# Nanobody design against a Streptomyces winged helix-turn-helix regulator

The starting design is a 125-residue nanobody (VHH) with no reliably predicted way of sitting on its target, a winged helix-turn-helix transcriptional regulator from Streptomyces. All structures and outcomes here are computed rather than measured, and real binding may differ.

Target sequence, possibly a single domain: MAVLVLGELGRNGTSRFGQLRQALAGVSEKMLTQTLRTLERDGLVSRTVYPEVPPHVEYELTALARRYGNR

Starting nanobody: QVQLVESGGGSVQAGGSLRLSCVASGDIDDDYVFGWFRQAPGKEREGVAALIKSNGKTYYADSVKGRFTVSLDNAKNTVYLQMNSLKPEDTALYYCAAWNIEYAGSSLDDPKIYWGQGTQVTVSA

Computed backbone of the complex, before any changes:
Amino acid sequence: MAVLVLGELGRNGTSRFGQLRQALAGVSEKMLTQTLRTLERDGLVSRTVYPEVPPHVEYELTALARRYGNR
Amino acid sequence: QVQLVESGGGSVQAGGSLRLSCVASGDIDDDYVFGWFRQAPGKEREGVAALIKSNGKTYYADSVKGRFTVSLDNAKNTVYLQMNSLKPEDTALYYCAAWNIEYAGSSLDDPKIYWGQGTQVTVSA
């Protein structure tokens, strides 16, 4: 799961949750949320909440993850 | 499924205060955002304030910063909007909304956003 999420972010750059879920067929909202939280905790994904109303969230690879990921 | 019921609207003179309440019921988890929106006659619905359930972090439209405060009573699943220093331009129908944060920011027409029926706020000069 984590490798697939990292690969997708590497290919498409900054993405919203819905974009990631659509790209990763068969992944539930709960599974993707848990994977993203793990990747954020491990320093591989950066999660940004934009301070607007309504707020929205974007995900991108960290510098660490980009050194390992490519494509 | 989520249901939202607003209350606390009314009429007040400019400079006055009102407190809106929104009682939420149904399947609400920590990934939910509670928001307040408003719509004046002839205008599009606009965001006023939001609060993330899991961490309590709040966000405000520039036009209400410093005057309005959104808060949550987790025990009652009730969201409040304290509105101070009210101005005539704050006159609108105010809506409570709830949604999962991962869906937020796409469109207010998104069917995954739950809306209340609205409560009227009128501020006279």

Numbering is sequential along each chain and follows no antibody scheme. Each variant is made from the running best and compared with it.

## CDR2 and CDR3

Mutating the binder's alanine 50 to arginine, in CDR2, is predicted to be deleterious. Neither version can be placed on the target with confidence, so contacts cannot explain the result. The starting design remains the running best.

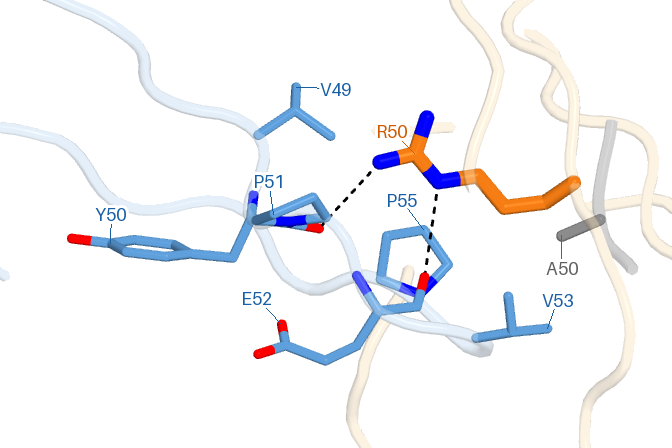
Alanine 50 to arginine, with the old side chain in gray, the new one in orange and target residues, including Val49, Glu52 and Pro55, in blue. Throughout, dashed lines are the polar contacts of just the one model drawn; some don't hold up in repeat predictions, and the text doesn't count them.

With tyrosine 103 to tryptophan, in CDR3, computed binding goes up. The nanobody now has a defined pose, in which Trp103 rests against the target's Phe17 and Glu29 and hydrogen-bonds to its Thr33. The larger ring system plausibly helps seat the loop on this helical surface. This variant becomes the running best.

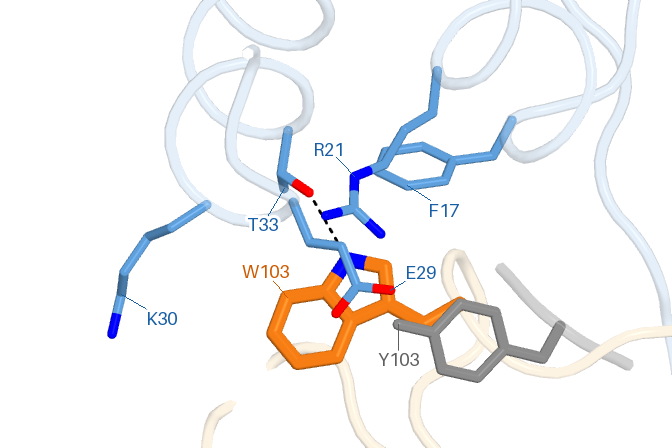
Tyrosine 103 to tryptophan, with target residues Phe17, Glu29 and Thr33.

The variant carrying lysine 112 to isoleucine, also in CDR3, scores far below the running best. Lys112 forms a salt bridge with the target's Glu29, although it also lies near the positive charge of target Arg21. Isoleucine cannot pair with a carboxylate, and the pose becomes uncertain, suggesting that the bridge outweighs the nearby repulsion.

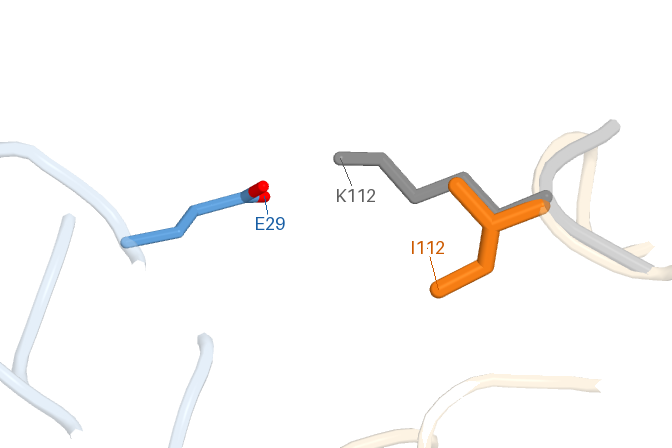
Lysine 112 to isoleucine, laid onto the earlier design's pose, with target residue Glu29.

Changing tyrosine 59 to histidine in CDR2 lowers computed binding. Both rings lie against the target's Pro51 and Pro55, so no lost partner accounts for the drop. Aromatic rings often stack well on proline, and the smaller, more polar histidine may do so less effectively.

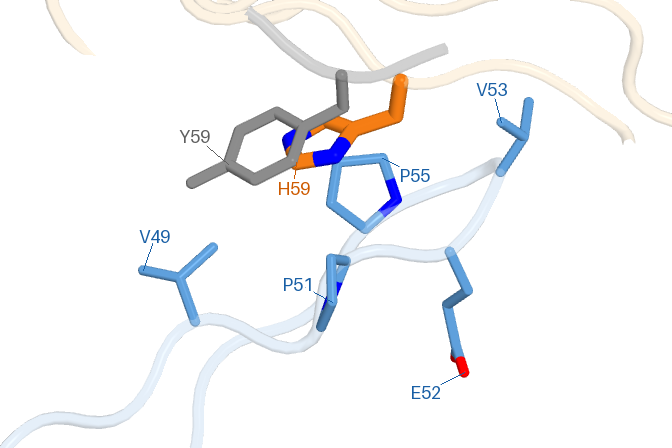
Binder tyrosine 59 to histidine, with target residues Val49, Pro51 and Pro55.

Together, tryptophan 103 to arginine and glycine 105 to aspartate are predicted to destabilize the complex severely. Beforehand, Trp103 meets the target's Phe17, Glu29 and Thr33, while Gly105 has no consistent partner. Afterward, no dependable pose remains. Losing the aromatic ring or restricting the loop at the glycine could each be responsible, and this variant cannot separate them.

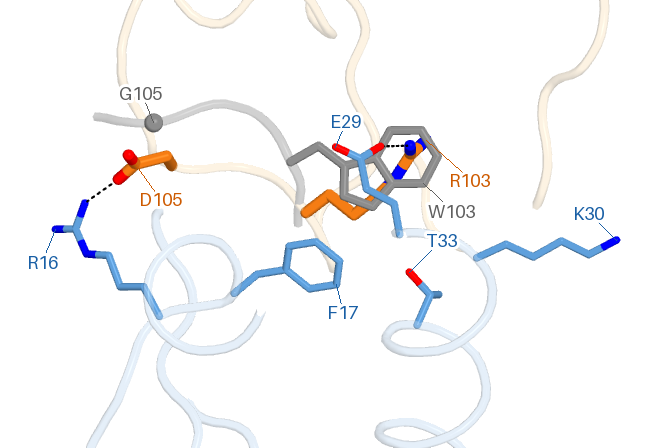
Tryptophan 103 to arginine and glycine 105 to aspartate, with target residues Arg16, Phe17, Glu29 and Thr33.

A variant combining alanine 50 to leucine with tyrosine 59 to isoleucine greatly underperforms in silico. In the running best, Ala50 touches the target's Pro55, and the binder's Tyr59 covers target Pro51 and Pro55. With both replaced, the nanobody's placement is unresolved. Crowding at position 50, loss of the flat ring at 59, or both may spoil the fit.

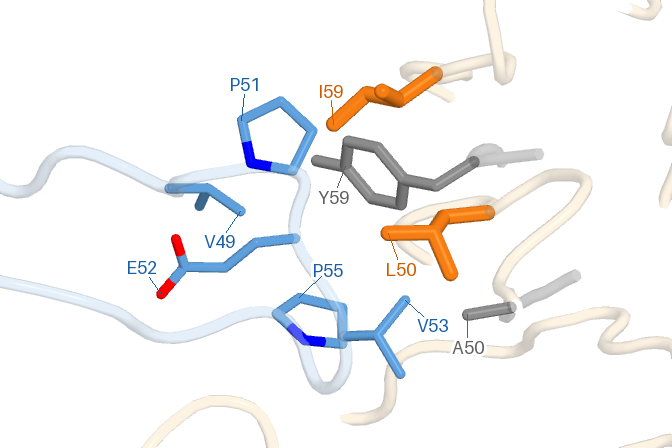
Alanine 50 to leucine and tyrosine 59 to isoleucine, with target residues Pro51, Val53 and Pro55.

## Charged residues on the target's helices

Computed binding falls sharply with lysine 112 to leucine. The salt bridge to the target's Glu29 is no longer possible, and the pose is again ill defined. Two differently shaped hydrophobic residues fare alike here, which points to the missing charge as the likely cause.

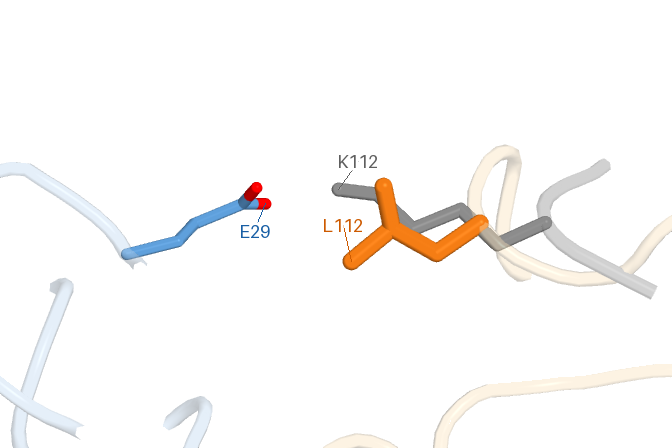
Lysine 112 to leucine, with target residue Glu29.

In CDR1, aspartate 31 to serine is predicted to be deleterious. Asp31 makes a salt bridge with the target's Arg37, and with the short, neutral serine the model no longer settles on a pose. This charge pair probably helps orient the nanobody. The running best still carries only Trp103 as a change from the start.

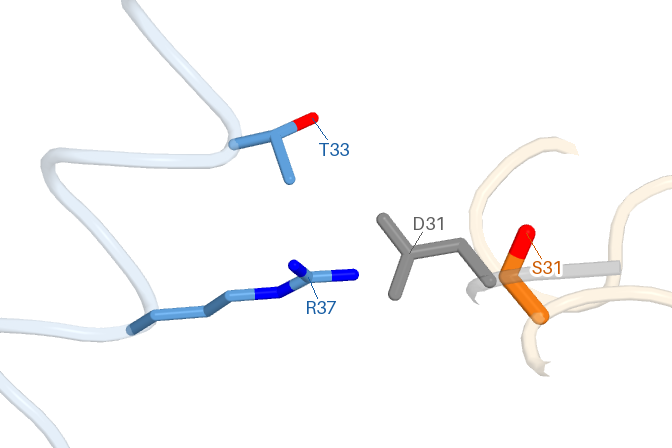
Aspartate 31 to serine, with target residues Thr33 and Arg37.

## Around the target's Pro54

The tryptophan 99 to phenylalanine variant, in CDR3, scores below the running best. Either ring contacts the target's Pro54, but the hydrogen bond between binder Trp103 and target Thr33 disappears. A smaller ring may let CDR3 shift, with effects further along the loop.

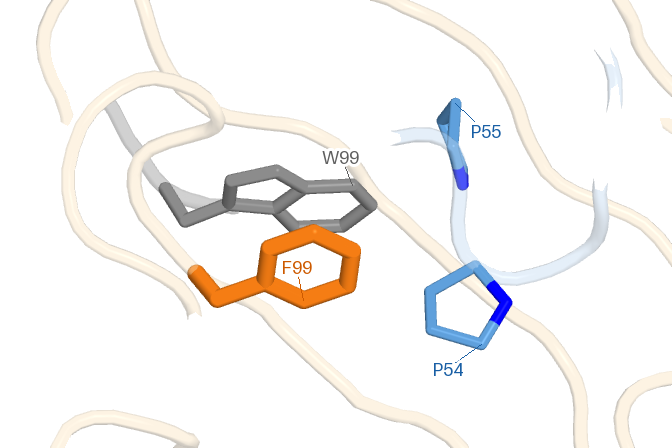
Tryptophan 99 to phenylalanine, with target residues Pro54 and Pro55.

Mutating isoleucine 113 to tyrosine, in CDR3, is predicted to stabilize the complex. Ile113 has no persistent contact, and Tyr113 only grazes the target's Pro54. Elsewhere, binder Ala50 gains contact with target Val53, while binder Val33 loses contact with target Pro55. The benefit may therefore come from a small resettling against this target loop. Tyr113 joins Trp103 in the running best.

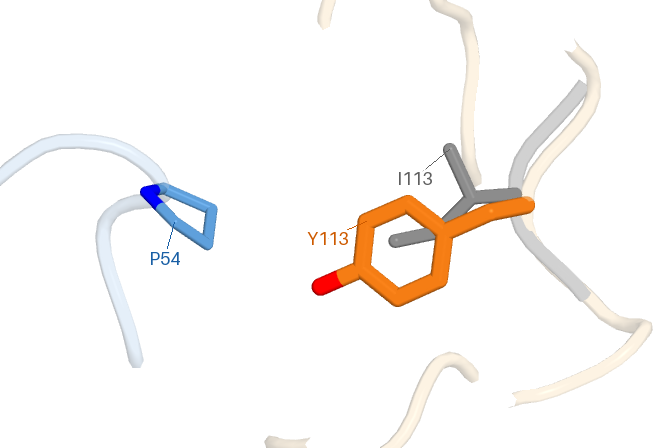
Isoleucine 113 to tyrosine, with target residue Pro54.

## CDR3 against the helices and strands

Tryptophan 103 to aspartate sends computed binding far down. In the running best, the tryptophan lies across the target's Phe17, Glu29 and Lys30 and hydrogen-bonds to its Thr33. Aspartate gives up those contacts and puts a negative charge beside Glu29, while binder Lys112 comes close to target Arg21 again. Lost packing and charge repulsion probably both contribute.

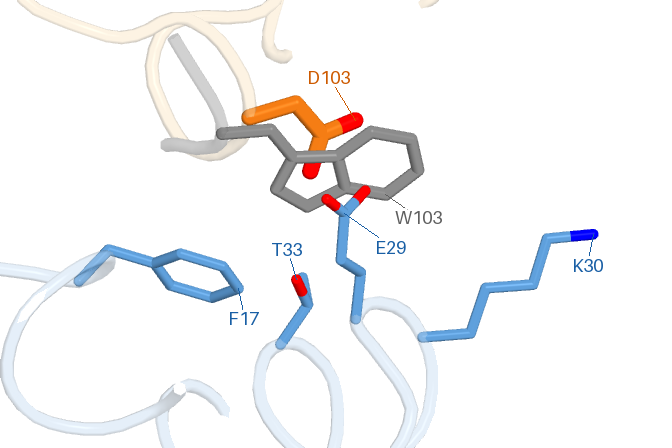
Tryptophan 103 to aspartate, with target residues Phe17, Glu29, Lys30 and Thr33.

Serine 106 to alanine is predicted to be neutral. Either residue merely brushes the target's Arg16, so the hydroxyl appears to add little. The running best keeps Ser106.

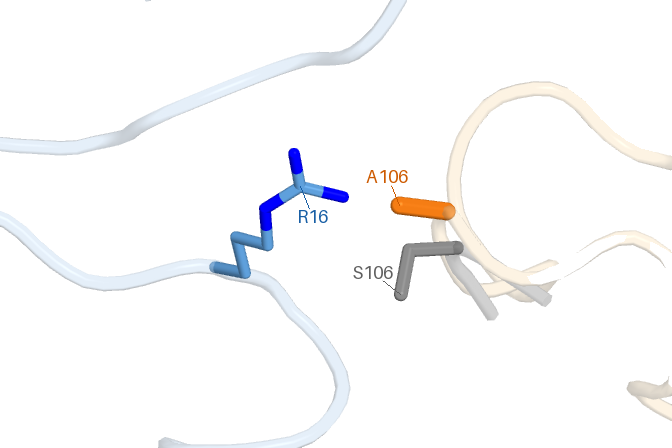
Serine 106 to alanine, with target residue Arg16.

With isoleucine 101 to leucine, computed binding is about unchanged. Both side chains sit against the target's Val57, and leucine also reaches its Pro55. An added contact need not bring a gain, and these similarly sized hydrophobic residues seem interchangeable here. Ile101 stays.

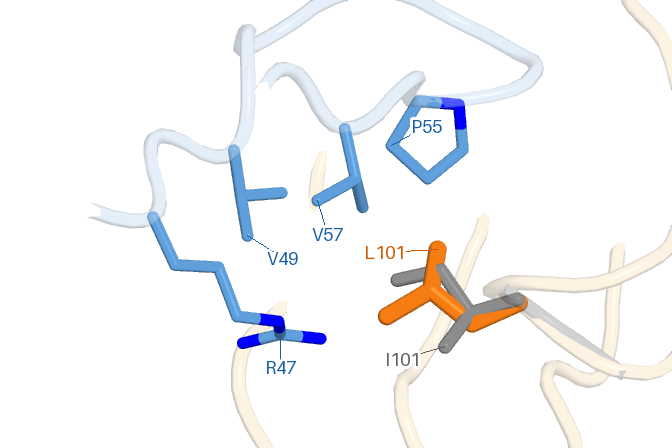
Isoleucine 101 to leucine, with target residues Pro55 and Val57.

The asparagine 100 to histidine variant outperforms the running best in silico and takes its place. Neither residue holds a consistent contact with the target, so direct interactions do not explain the gain. An effect on the shape of CDR3 is one possibility.

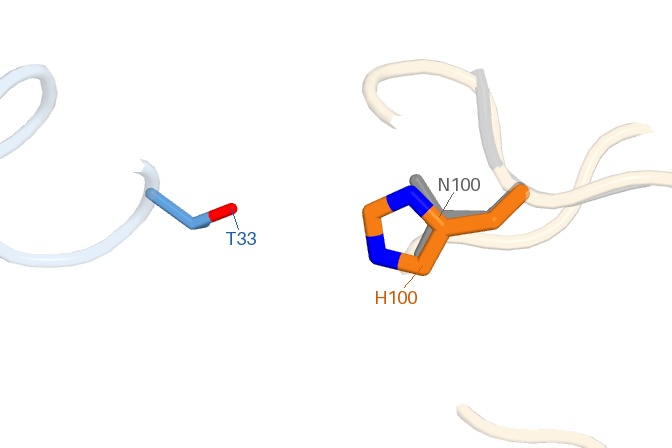
Asparagine 100 to histidine, with target residue Thr33.

Combining glutamate 102 to aspartate with tryptophan 103 to tyrosine is predicted to be beneficial, and both mutations are carried forward. Glu102 touches the target's Phe17, hydrogen-bonds to the target's Tyr59 and forms a salt bridge with its Arg47. The shorter Asp102 keeps the Phe17 and Tyr59 contacts, pairs with target Arg37 in place of Arg47, and hydrogen-bonds to target Thr33.

Next to it, Tyr103 still covers target Phe17 and Glu29 but lacks the tryptophan's contacts with Lys30 and Thr33. The binder's His100 now leans on that threonine. Asp102 may take over the tryptophan's hydrogen-bonding role, although neither mutation can be credited alone.

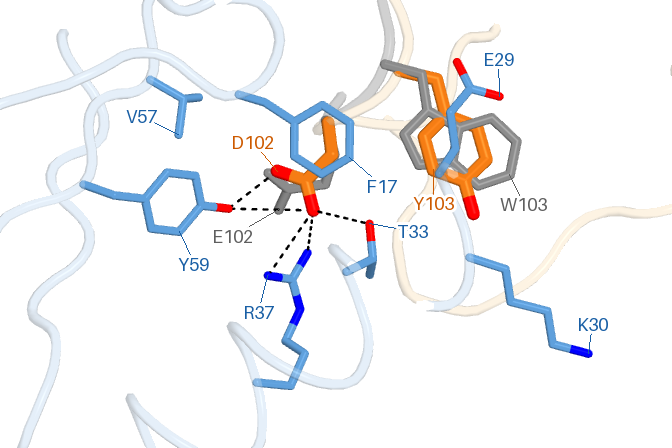
Glutamate 102 to aspartate and tryptophan 103 to tyrosine, with target residues Phe17, Glu29, Thr33, Arg37 and Tyr59.

The tyrosine 103 to arginine variant scores far below the running best and is not kept. Arginine retains contact with the target's Phe17 and Glu29 and even adds a salt bridge to Glu29, so the contacts alone do not explain the fall. Taken with the other variants at position 103, the result suggests that a rigid aromatic ring matters more there than a complementary charge.

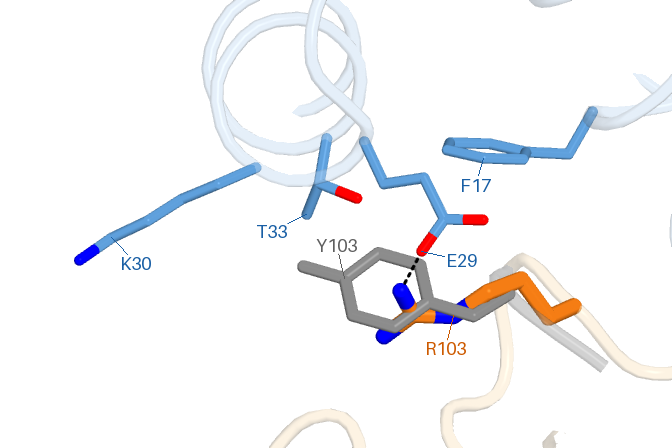
Tyrosine 103 to arginine, with target residues Phe17 and Glu29.

## The whole interface

The overall best design carries asparagine 100 to histidine, glutamate 102 to aspartate and isoleucine 113 to tyrosine, with position 103 back at its original tyrosine. Its computed binding is far above that of the starting design, and its interface is predicted with confidence.

Final nanobody: QVQLVESGGGSVQAGGSLRLSCVASGDIDDDYVFGWFRQAPGKEREGVAALIKSNGKTYYADSVKGRFTVSLDNAKNTVYLQMNSLKPEDTALYYCAAWHIDYAGSSLDDPKYYWGQGTQVTVSA

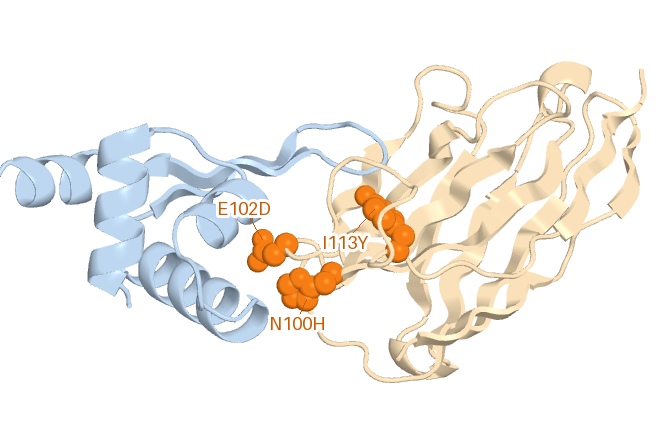
The final complex, with the target in pale blue, the binder in pale orange and side chains that differ from the start as orange spheres.

The predictions favor a binder that covers the target's proline-rich loop and neighboring strands with aromatic and other hydrophobic side chains. The binder's Trp99, Leu108 and framework Phe37 meet target Pro54, and the binder's Tyr59 spans target Val49, Pro51 and Pro55. A small binder Ala50 fits against target Val53 and Pro55, binder Ile52 meets target Val49, and either isoleucine or leucine at 101 serves against target Val57.

On the helices, the predictions favor an aromatic residue at binder position 103, over target Phe17 and Glu29, with matched charges around it. Binder Asp31 and Asp102 pair with target Arg37, and binder Lys112 pairs with target Glu29. The binder's His100 and Tyr113 are also favored, perhaps for indirect reasons, while position 106 accepts serine or alanine.

The binder changes the predictions argue against are a charged residue at 103, a hydrophobic one at 112, loss of the acid at 31, arginine at 50 and smaller rings at 59 or 99. Leucine at 50 combined with isoleucine at 59 is also strongly disfavored, which suggests that the target's loop needs a matching shape as well as a hydrophobic surface.